# Recognition of Polycomb Group RING Finger Protein 1 by a Helical Minibinder

A histidine marked the middle of the binding site, its ring lying between a stretch of largely nonpolar helical surface and a loop bearing a glutamate. The site belonged to Polycomb group RING finger protein 1 from Sauria, and its partner was a three-helix minibinder of 69 residues.

Target sequence: MASPPPGGPMAIAMRLRNQLQAVYKMDPLRNEEEVKVKMKELNEHIVCFLCAGYFIDATTITECLHTFCKSCIVKFLQTSKYCPLCSTKIHETQPLLNLKLDRVMQDIVYKLVPGLQESK

Starting binder sequence: GQEEMIDAIVDVFVEEFRAFPEYSDYIEFFARRVFGQYARQAGESAEERRRLFQRMEDRFRRRLREAQQ

The predicted pose of the binder on its target:
């Protein structure tokens, strides 16, 4: 059985699963610093590319499915009509029409980052 | 084919949920990230990408409900 090809979606799924398992299997009472490092690595996947902070009002571009903070993407699109991550044209003239608030994603982020909802 | 790849990807996270249900929020988050990555790679149009993502998410949530019985 060969490994999945590097960089394909199955390889990404297996890598993320392995990162999650590394966190699950740690004993935080015995390895506090290592647990902090692993949790930080996992949590970096829940940050906005534009501000490097956790998603606030997570907003997804319907054309490419990339997600950003609402305020970040709205500000960025004042001077562009392309996705900041993949350069997909969002709309011919009005990029805000193809943004969707992603409440499912935001609810997950609030669960993963205690205190975030209160600090906004 | 595409259906087999979708099932394989969804199964990764369903199996993770069965093994570690207390981490379901993390599992769901990363599943959605991977579903988006697959949809971007496999979909040739925005409509197809949205359909693929939604189909993967629906299948994942159905399988999670079944696993919680």
């Amino acid at each position: 059985m060969a490994s999945p090809p590097p960089g394909g979606p199955m390889a990404i799924a297996m890598r993320l699963r392995n990162q999650l398992q590394a966190v699950y299997k740690m004993d935080p009472l015995r390895n506090e610093e290592e647990v902090k490092v692993k949790m930080k690595e996992l949590n970096e996947h829940i940050v906005c590319f534009l501000c490097a902070g956790y998603f606030i009002d997570a907003t997804t571009i319907t054309e490419c499915l990339h997600t950003f903070c609402k305020s970040c993407i709205v500000k960025f699109l004042q001077t562009s009509k392309y996705c900041p991550l993949c350069s997909t044209k969002i709309h011919e003239t009005q990029p805000l029409l193809n943004l969707k608030l992603d409440r499912v994603m935001q609810d997950i982020v609030y669960k993963l980052v205690p205190g975030l909802q209160e600090s906004k | 084919g595409q259906e087999e790849m979708i099932d394989a990807i969804v199964d990764v996270f369903v199996e993770e949920f069965r093994a570690f249900p207390e981490y379901s929020d993390y599992i769901e988050f990363f599943a959605r990230r991977v579903f988006g990555q697959y949809a971007r790679q496999a979909g040739e149009s925005a409509e197809e990408r949205r359909r693929l993502f939604q189909r993967m998410e629906d299948r994942f949530r159905r399988r999670l409900r079944e696993a919680q019985q």

The structures described here, and all effects on binding, came from a structure prediction model's assessment of the interface and were not measured.

In the starting complex, the binder's second helix lay across that histidine, His45. Its first helix followed the target's N-terminal helix, and its third met the loop from Thr62 to Leu65. Each step introduced one mutation into the current lead, which at first was the starting design.

## Step 1: A39I

In the prediction, the A39I mutation seemed to hurt binding. Ala39, in the binder's second helix, had only grazed the target's Leu65, and with isoleucine there the complex could not be modelled reliably. A larger, branched side chain may have been hard to accommodate, but the sparse original contact offered little explanation. Alanine stayed.

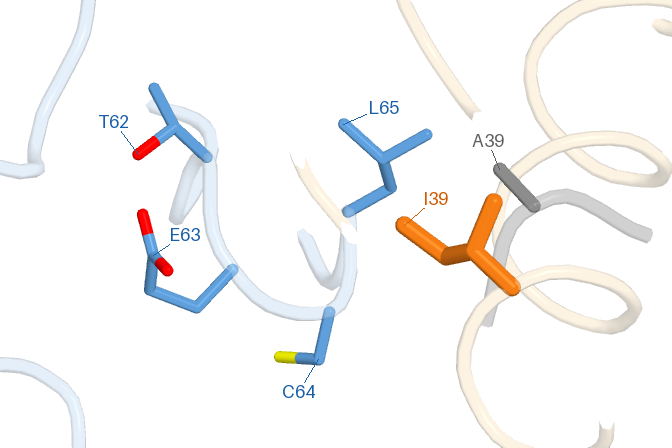
The A39I site near target residues Thr62 to Leu65, with the old side chain gray, the new one orange and the target's residues blue, as in all close-ups. Here and below, any dashes link polar atoms that lie close in one sampled model; the text goes by what most predictions agree on, which may be fewer bonds.

## Step 2: F29L

The binder with F29L was predicted to bind more strongly than the current lead. Phe29, in the second helix, had rested in a patch formed by the target's His45, Ile46, Met105, Ile108 and Leu112. Leucine kept all these partners, which suggested that a smaller, more flexible hydrocarbon fitted better than a flat ring.

Elsewhere, the binder's Met5 gained the target's Pro9 and Met10, and its Phe13 traded Ala13 for Arg17, while its Val12 lost Met10 and its Tyr26 lost Leu20. The F29L variant became the current lead.

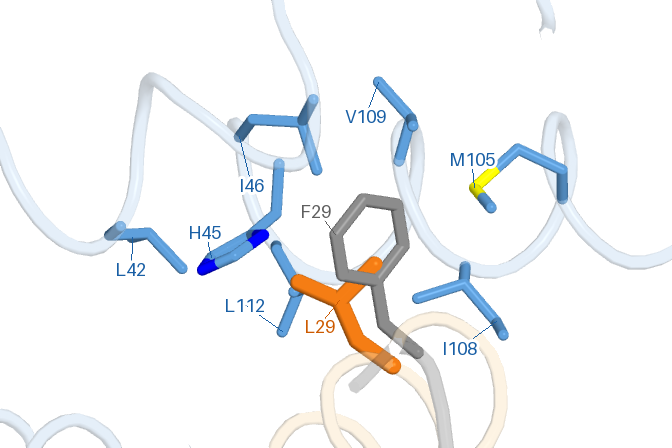
F29L among target residues His45, Ile46, Met105, Ile108 and Leu112.

## Step 3: L29R

The model estimated that L29R diminished binding. The binder adopted a different pose, in which Arg29 gave up leucine's nonpolar contacts and formed a salt bridge with the target's Asp102. Burying a charge among hydrocarbons is costly, and the new ion pair evidently did not repay the lost packing. Leucine was retained.

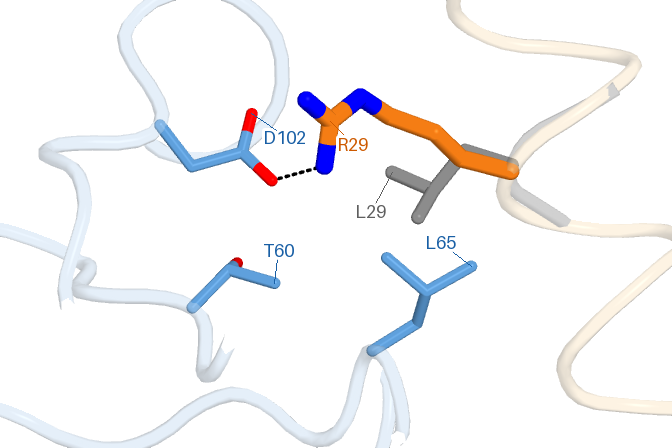
L29R with target residues Thr60, Leu65 and Asp102, the old binder superimposed on the new pose.

## Step 4: R40K

R40K was expected to leave binding about as it was. Arg40, in the binder's second helix, had hydrogen-bonded to the backbone of the target's Cys64 and Leu65 and packed against Cys64 and His66. Lysine merely brushed His66 and Cys86. The binder's Leu29 also lost the target's Leu112, and its Phe30 lost Leu42.

That so much could disappear with so little effect suggested that these hydrogen bonds contributed little, or that keeping the positive charge sufficed. The current lead kept its arginine.

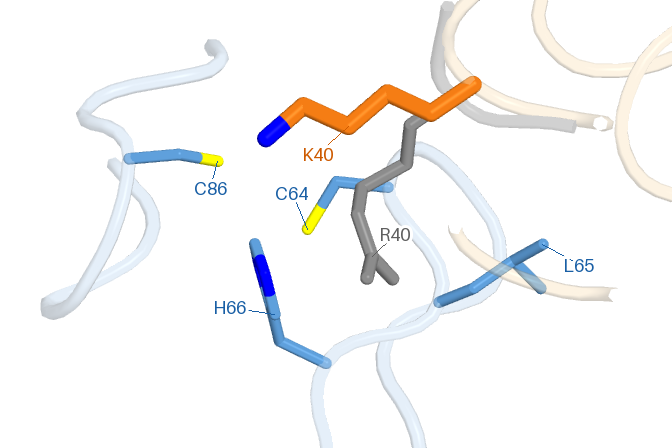
R40K beside target residues Cys64, Leu65, His66 and Cys86.

## Step 5: V12Y

Compared with the current lead, V12Y was predicted to bind far worse. Val12, in the binder's first helix, had sat against Met14 and Arg17 of the target, and the tyrosine variant yielded no trustworthy complex. Closely packed helices leave limited room, so the phenol ring was plausibly too large. The mutation was dropped.

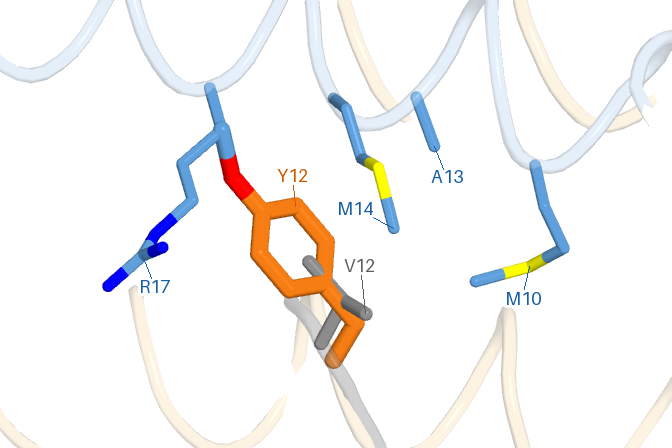
V12Y facing target residues Met10, Ala13, Met14 and Arg17.

## Step 6: F30Q

The F30Q mutation seemed to hurt predicted binding severely. From the second helix, Phe30 had reached the target's Leu16, Gln19, Leu20, Val23, Leu42 and His45, bridging separate target helices. With glutamine, the model could not place the binder with confidence. A polar amide probably could neither fill this largely nonpolar space nor make up for the water it shed on entering. Phenylalanine remained.

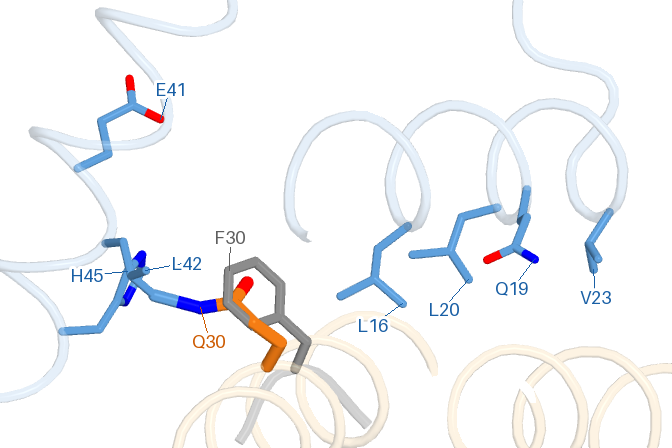
F30Q among target residues Leu16, Gln19, Leu20, Val23, Leu42 and His45.

## Step 7: I9A

The binder carrying I9A was a stronger predicted partner than the current lead. Ile9, in the first helix, had made only glancing contact with the target's Pro9, Met10 and Ala13, whereas alanine packed against Pro9. Nearby, the binder's Val12 regained Met10, and its Phe13 gained Ala13 and Leu16. Packing was lost from the binder's Met5 to Met10, from its Glu16 to Leu20 and from its Arg50 to Thr62.

Removing bulk may have let the first helix settle more snugly, and alanine also favors helix formation. The current lead now carried F29L and I9A.

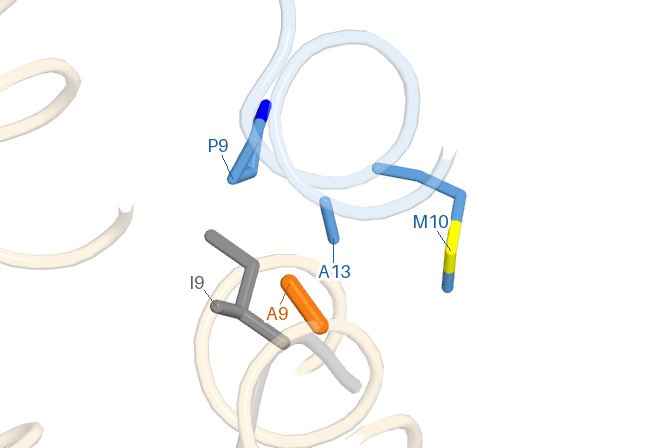
I9A opposite target residues Pro9, Met10 and Ala13.

## Step 8: Y38Q

By the model's estimate, Y38Q greatly diminished binding. Tyr38, in the binder's second helix, had covered the target's Gly8, Pro9 and Ile12, but glutamine reached only Pro9. The binder's Ala9 also lost Pro9, and its Val12 lost Met14. Aromatic rings stack well on proline and on the exposed backbone of glycine, so the ring may have steadied this whole end of the interface. Tyrosine was kept.

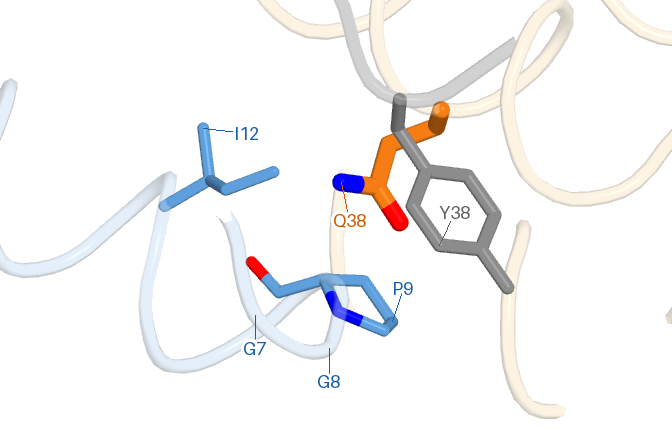
Y38Q beside target residues Gly7, Gly8, Pro9 and Ile12.

## Step 9: L29F

L29F was expected to weaken binding considerably. The mutation restored the original ring, this time in a binder containing Ala9. Phenylalanine kept the target's His45, Ile46, Ile108 and Leu112 but missed Met105, and the neighboring binder residue Phe30 lost His45. The ring appeared to sit less well and to disturb its neighbor, in agreement with the preference seen in step 2. Leucine stayed.

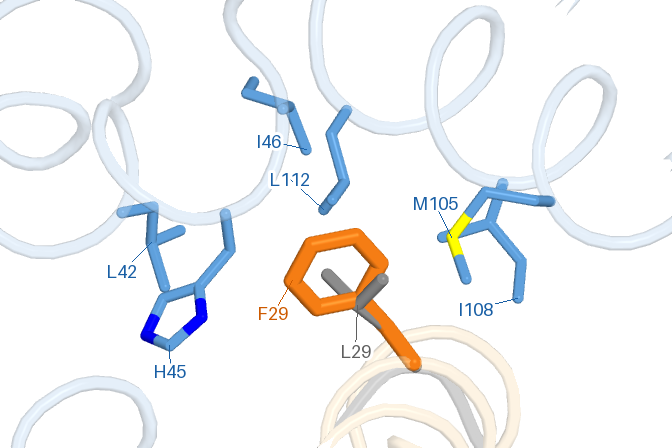
L29F with target residues His45, Ile46, Met105, Ile108 and Leu112.

## Step 10: R50E

Against the current lead, R50E bound much worse in the prediction. Arg50, in the binder's third helix, had formed a salt bridge with the target's Glu63 and a hydrogen bond to the backbone of Thr62. Glutamate lost both and paired with the target's Lys100 instead, while the binder's Arg49 took up a salt bridge with Glu63. These replacements apparently could not match an arginine that complemented both the loop's charge and its backbone. The reversal was discarded.

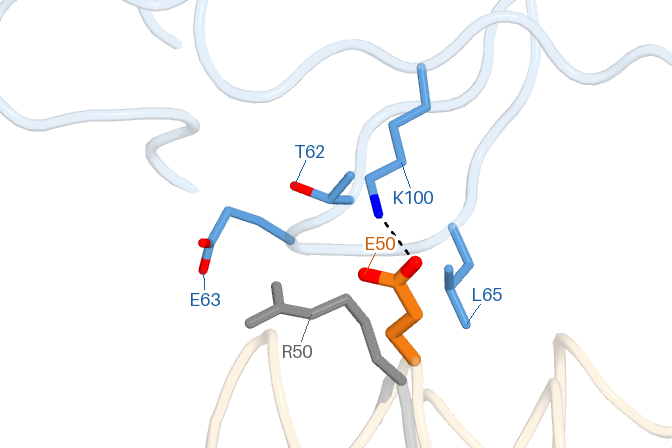
R50E near target residues Thr62, Glu63, Leu65 and Lys100.

## Step 11: E16F

The E16F mutation seemed to do great harm to modelled binding. Glu16, in the binder's first helix, had packed and formed a salt bridge with the target's Arg17, and had hydrogen-bonded to Tyr24. No dependable pose emerged with phenylalanine. The ring could supply neither polar interaction, and its bulk may have added to the cost. Glutamate was retained.

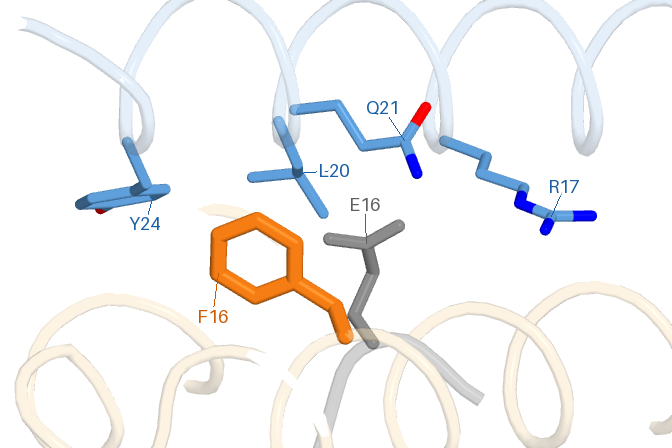
E16F among target residues Arg17, Leu20, Gln21 and Tyr24.

## Step 12: Y26R

The binder with Y26R was predicted to bind more weakly than the current lead. Tyr26, early in the second helix, had lain against the target's Val23, Leu42 and Leu112. Arginine held only Leu112, and the binder's Phe30 lost Leu42, although its Glu16 gained packing on Tyr24. A slender, charged side chain was probably a poor cover for this nonpolar surface. The current lead was unchanged.

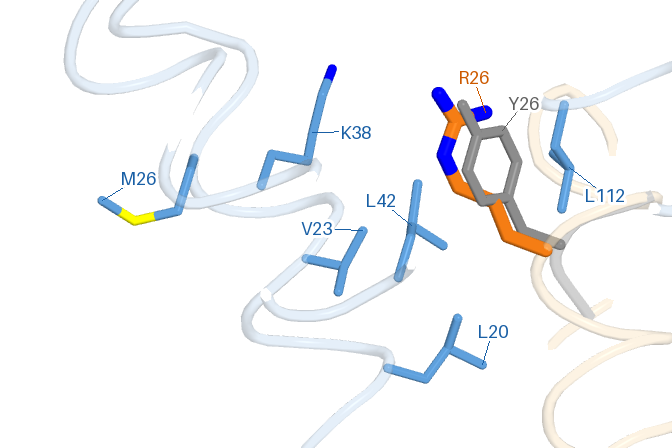
Y26R near target residues Val23, Leu42 and Leu112.

## Step 13: R49H

The model estimated that R49H sharply diminished binding. Arg49, in the binder's third helix, had hydrogen-bonded to the backbone of the target's Glu63, and histidine did the same, so the local contacts did not explain the result. Histidine is shorter and mostly neutral, and losing positive charge near Glu63 may have mattered. Farther away, the binder's Val12, Phe13 and Leu29 lost the target's Met14, Leu16 and Leu112, respectively. Arginine stayed.

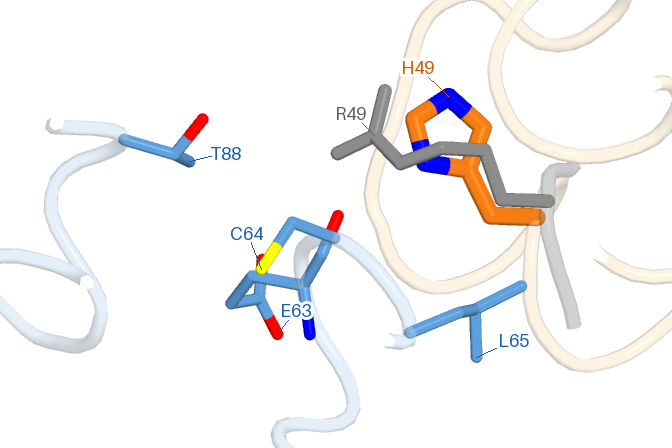
R49H beside target residues Glu63, Cys64, Leu65 and Thr88.

## Step 14: L29I

L29I was expected to weaken binding greatly. Isoleucine kept the target's His45, Ile46, Met105 and Ile108 but fell short of Leu112, and the binder's Phe13 and Gln37 both lost the target's Leu16. The Leu112 contact alone was an unlikely cause, since it had vanished harmlessly in step 4. Isoleucine is an isomer of leucine that branches closer to the backbone, so shape was the likelier explanation. Leucine again remained.

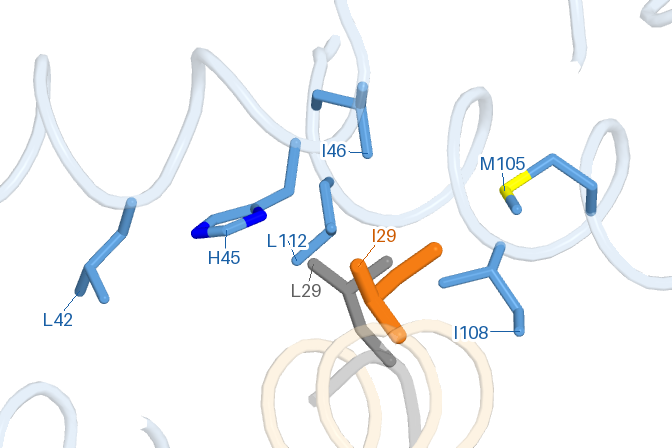
L29I among target residues His45, Ile46, Met105, Ile108 and Leu112.

## Step 15: A46E

Relative to the current lead, A46E was computed to bind worse. Ala46, in the binder's third helix, had packed against the target's Glu63. Glutamate preserved the contact but brought like charges together, and repulsion probably accounted for the decline. The binder's Gln41 also lost its packing and backbone hydrogen bond with the target's Gly7. Alanine was kept.

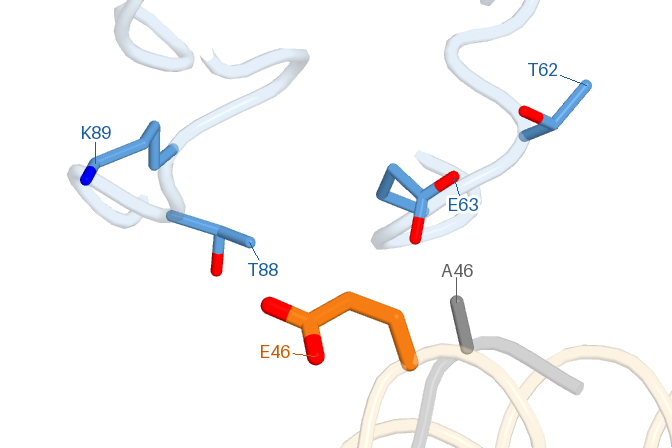
A46E near target residues Thr62, Glu63, Thr88 and Lys89.

## Step 16: Q37E

In the prediction, the Q37E mutation seemed to help binding. Gln37, in the binder's second helix, had packed on the target's Ile12 and Leu16 and hydrogen-bonded to Arg15. Glutamate gave up Leu16, kept Ile12 and formed a salt bridge with Arg15. The gain plausibly came from adding a complementary charge, with little change in shape, where a partner was already within reach. The mutation was carried forward.

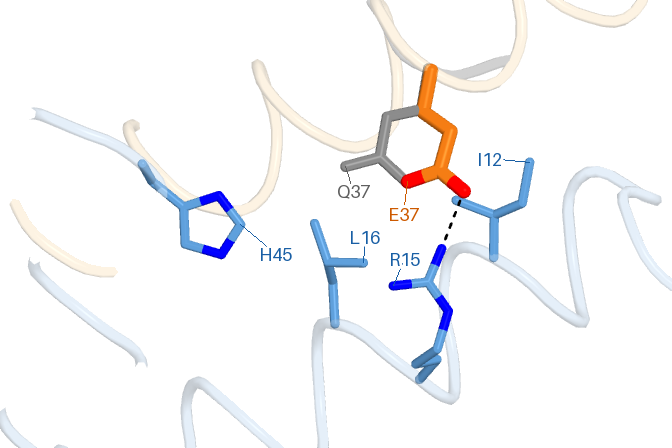
Q37E with target residues Ile12, Arg15, Leu16 and His45.

## The resulting design

The best design combined I9A, F29L and Q37E. It was predicted to bind far better than the starting binder, and its interface was modelled with confidence.

Final binder sequence: GQEEMIDAAVDVFVEEFRAFPEYSDYIELFARRVFGEYARQAGESAEERRRLFQRMEDRFRRRLREAQQ

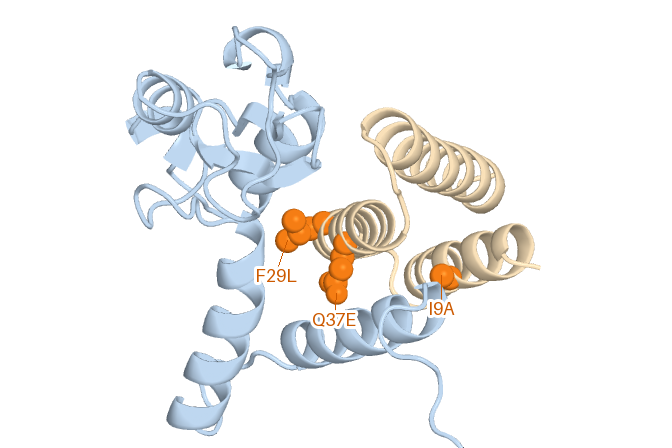
The whole final complex, with the target pale blue, the binder pale orange and the side chains that differ from the start shown as orange spheres.

## What the target wanted from a binder

The predictions favored a well-fitted nonpolar center on the binder's second helix. Leucine at position 29 suited the patch beside the target's His45 better than phenylalanine, isoleucine or arginine. Aromatic rings at binder positions 26, 30 and 38 were preferred to the polar or charged replacements tried. On the first helix, compact side chains were favored, alanine at 9 and valine at 12, and alanine also outperformed isoleucine at 39 in the second.

Around this center, the predictions favored matching charges: glutamates at binder positions 16 and 37 for the target's Arg17 and Arg15, and arginines at 49 and 50 for its Glu63 loop. Position 40 accepted either arginine or lysine. The features to avoid were extra bulk where the helices met, polar groups on the nonpolar surfaces, and negative charge near the target's Glu63.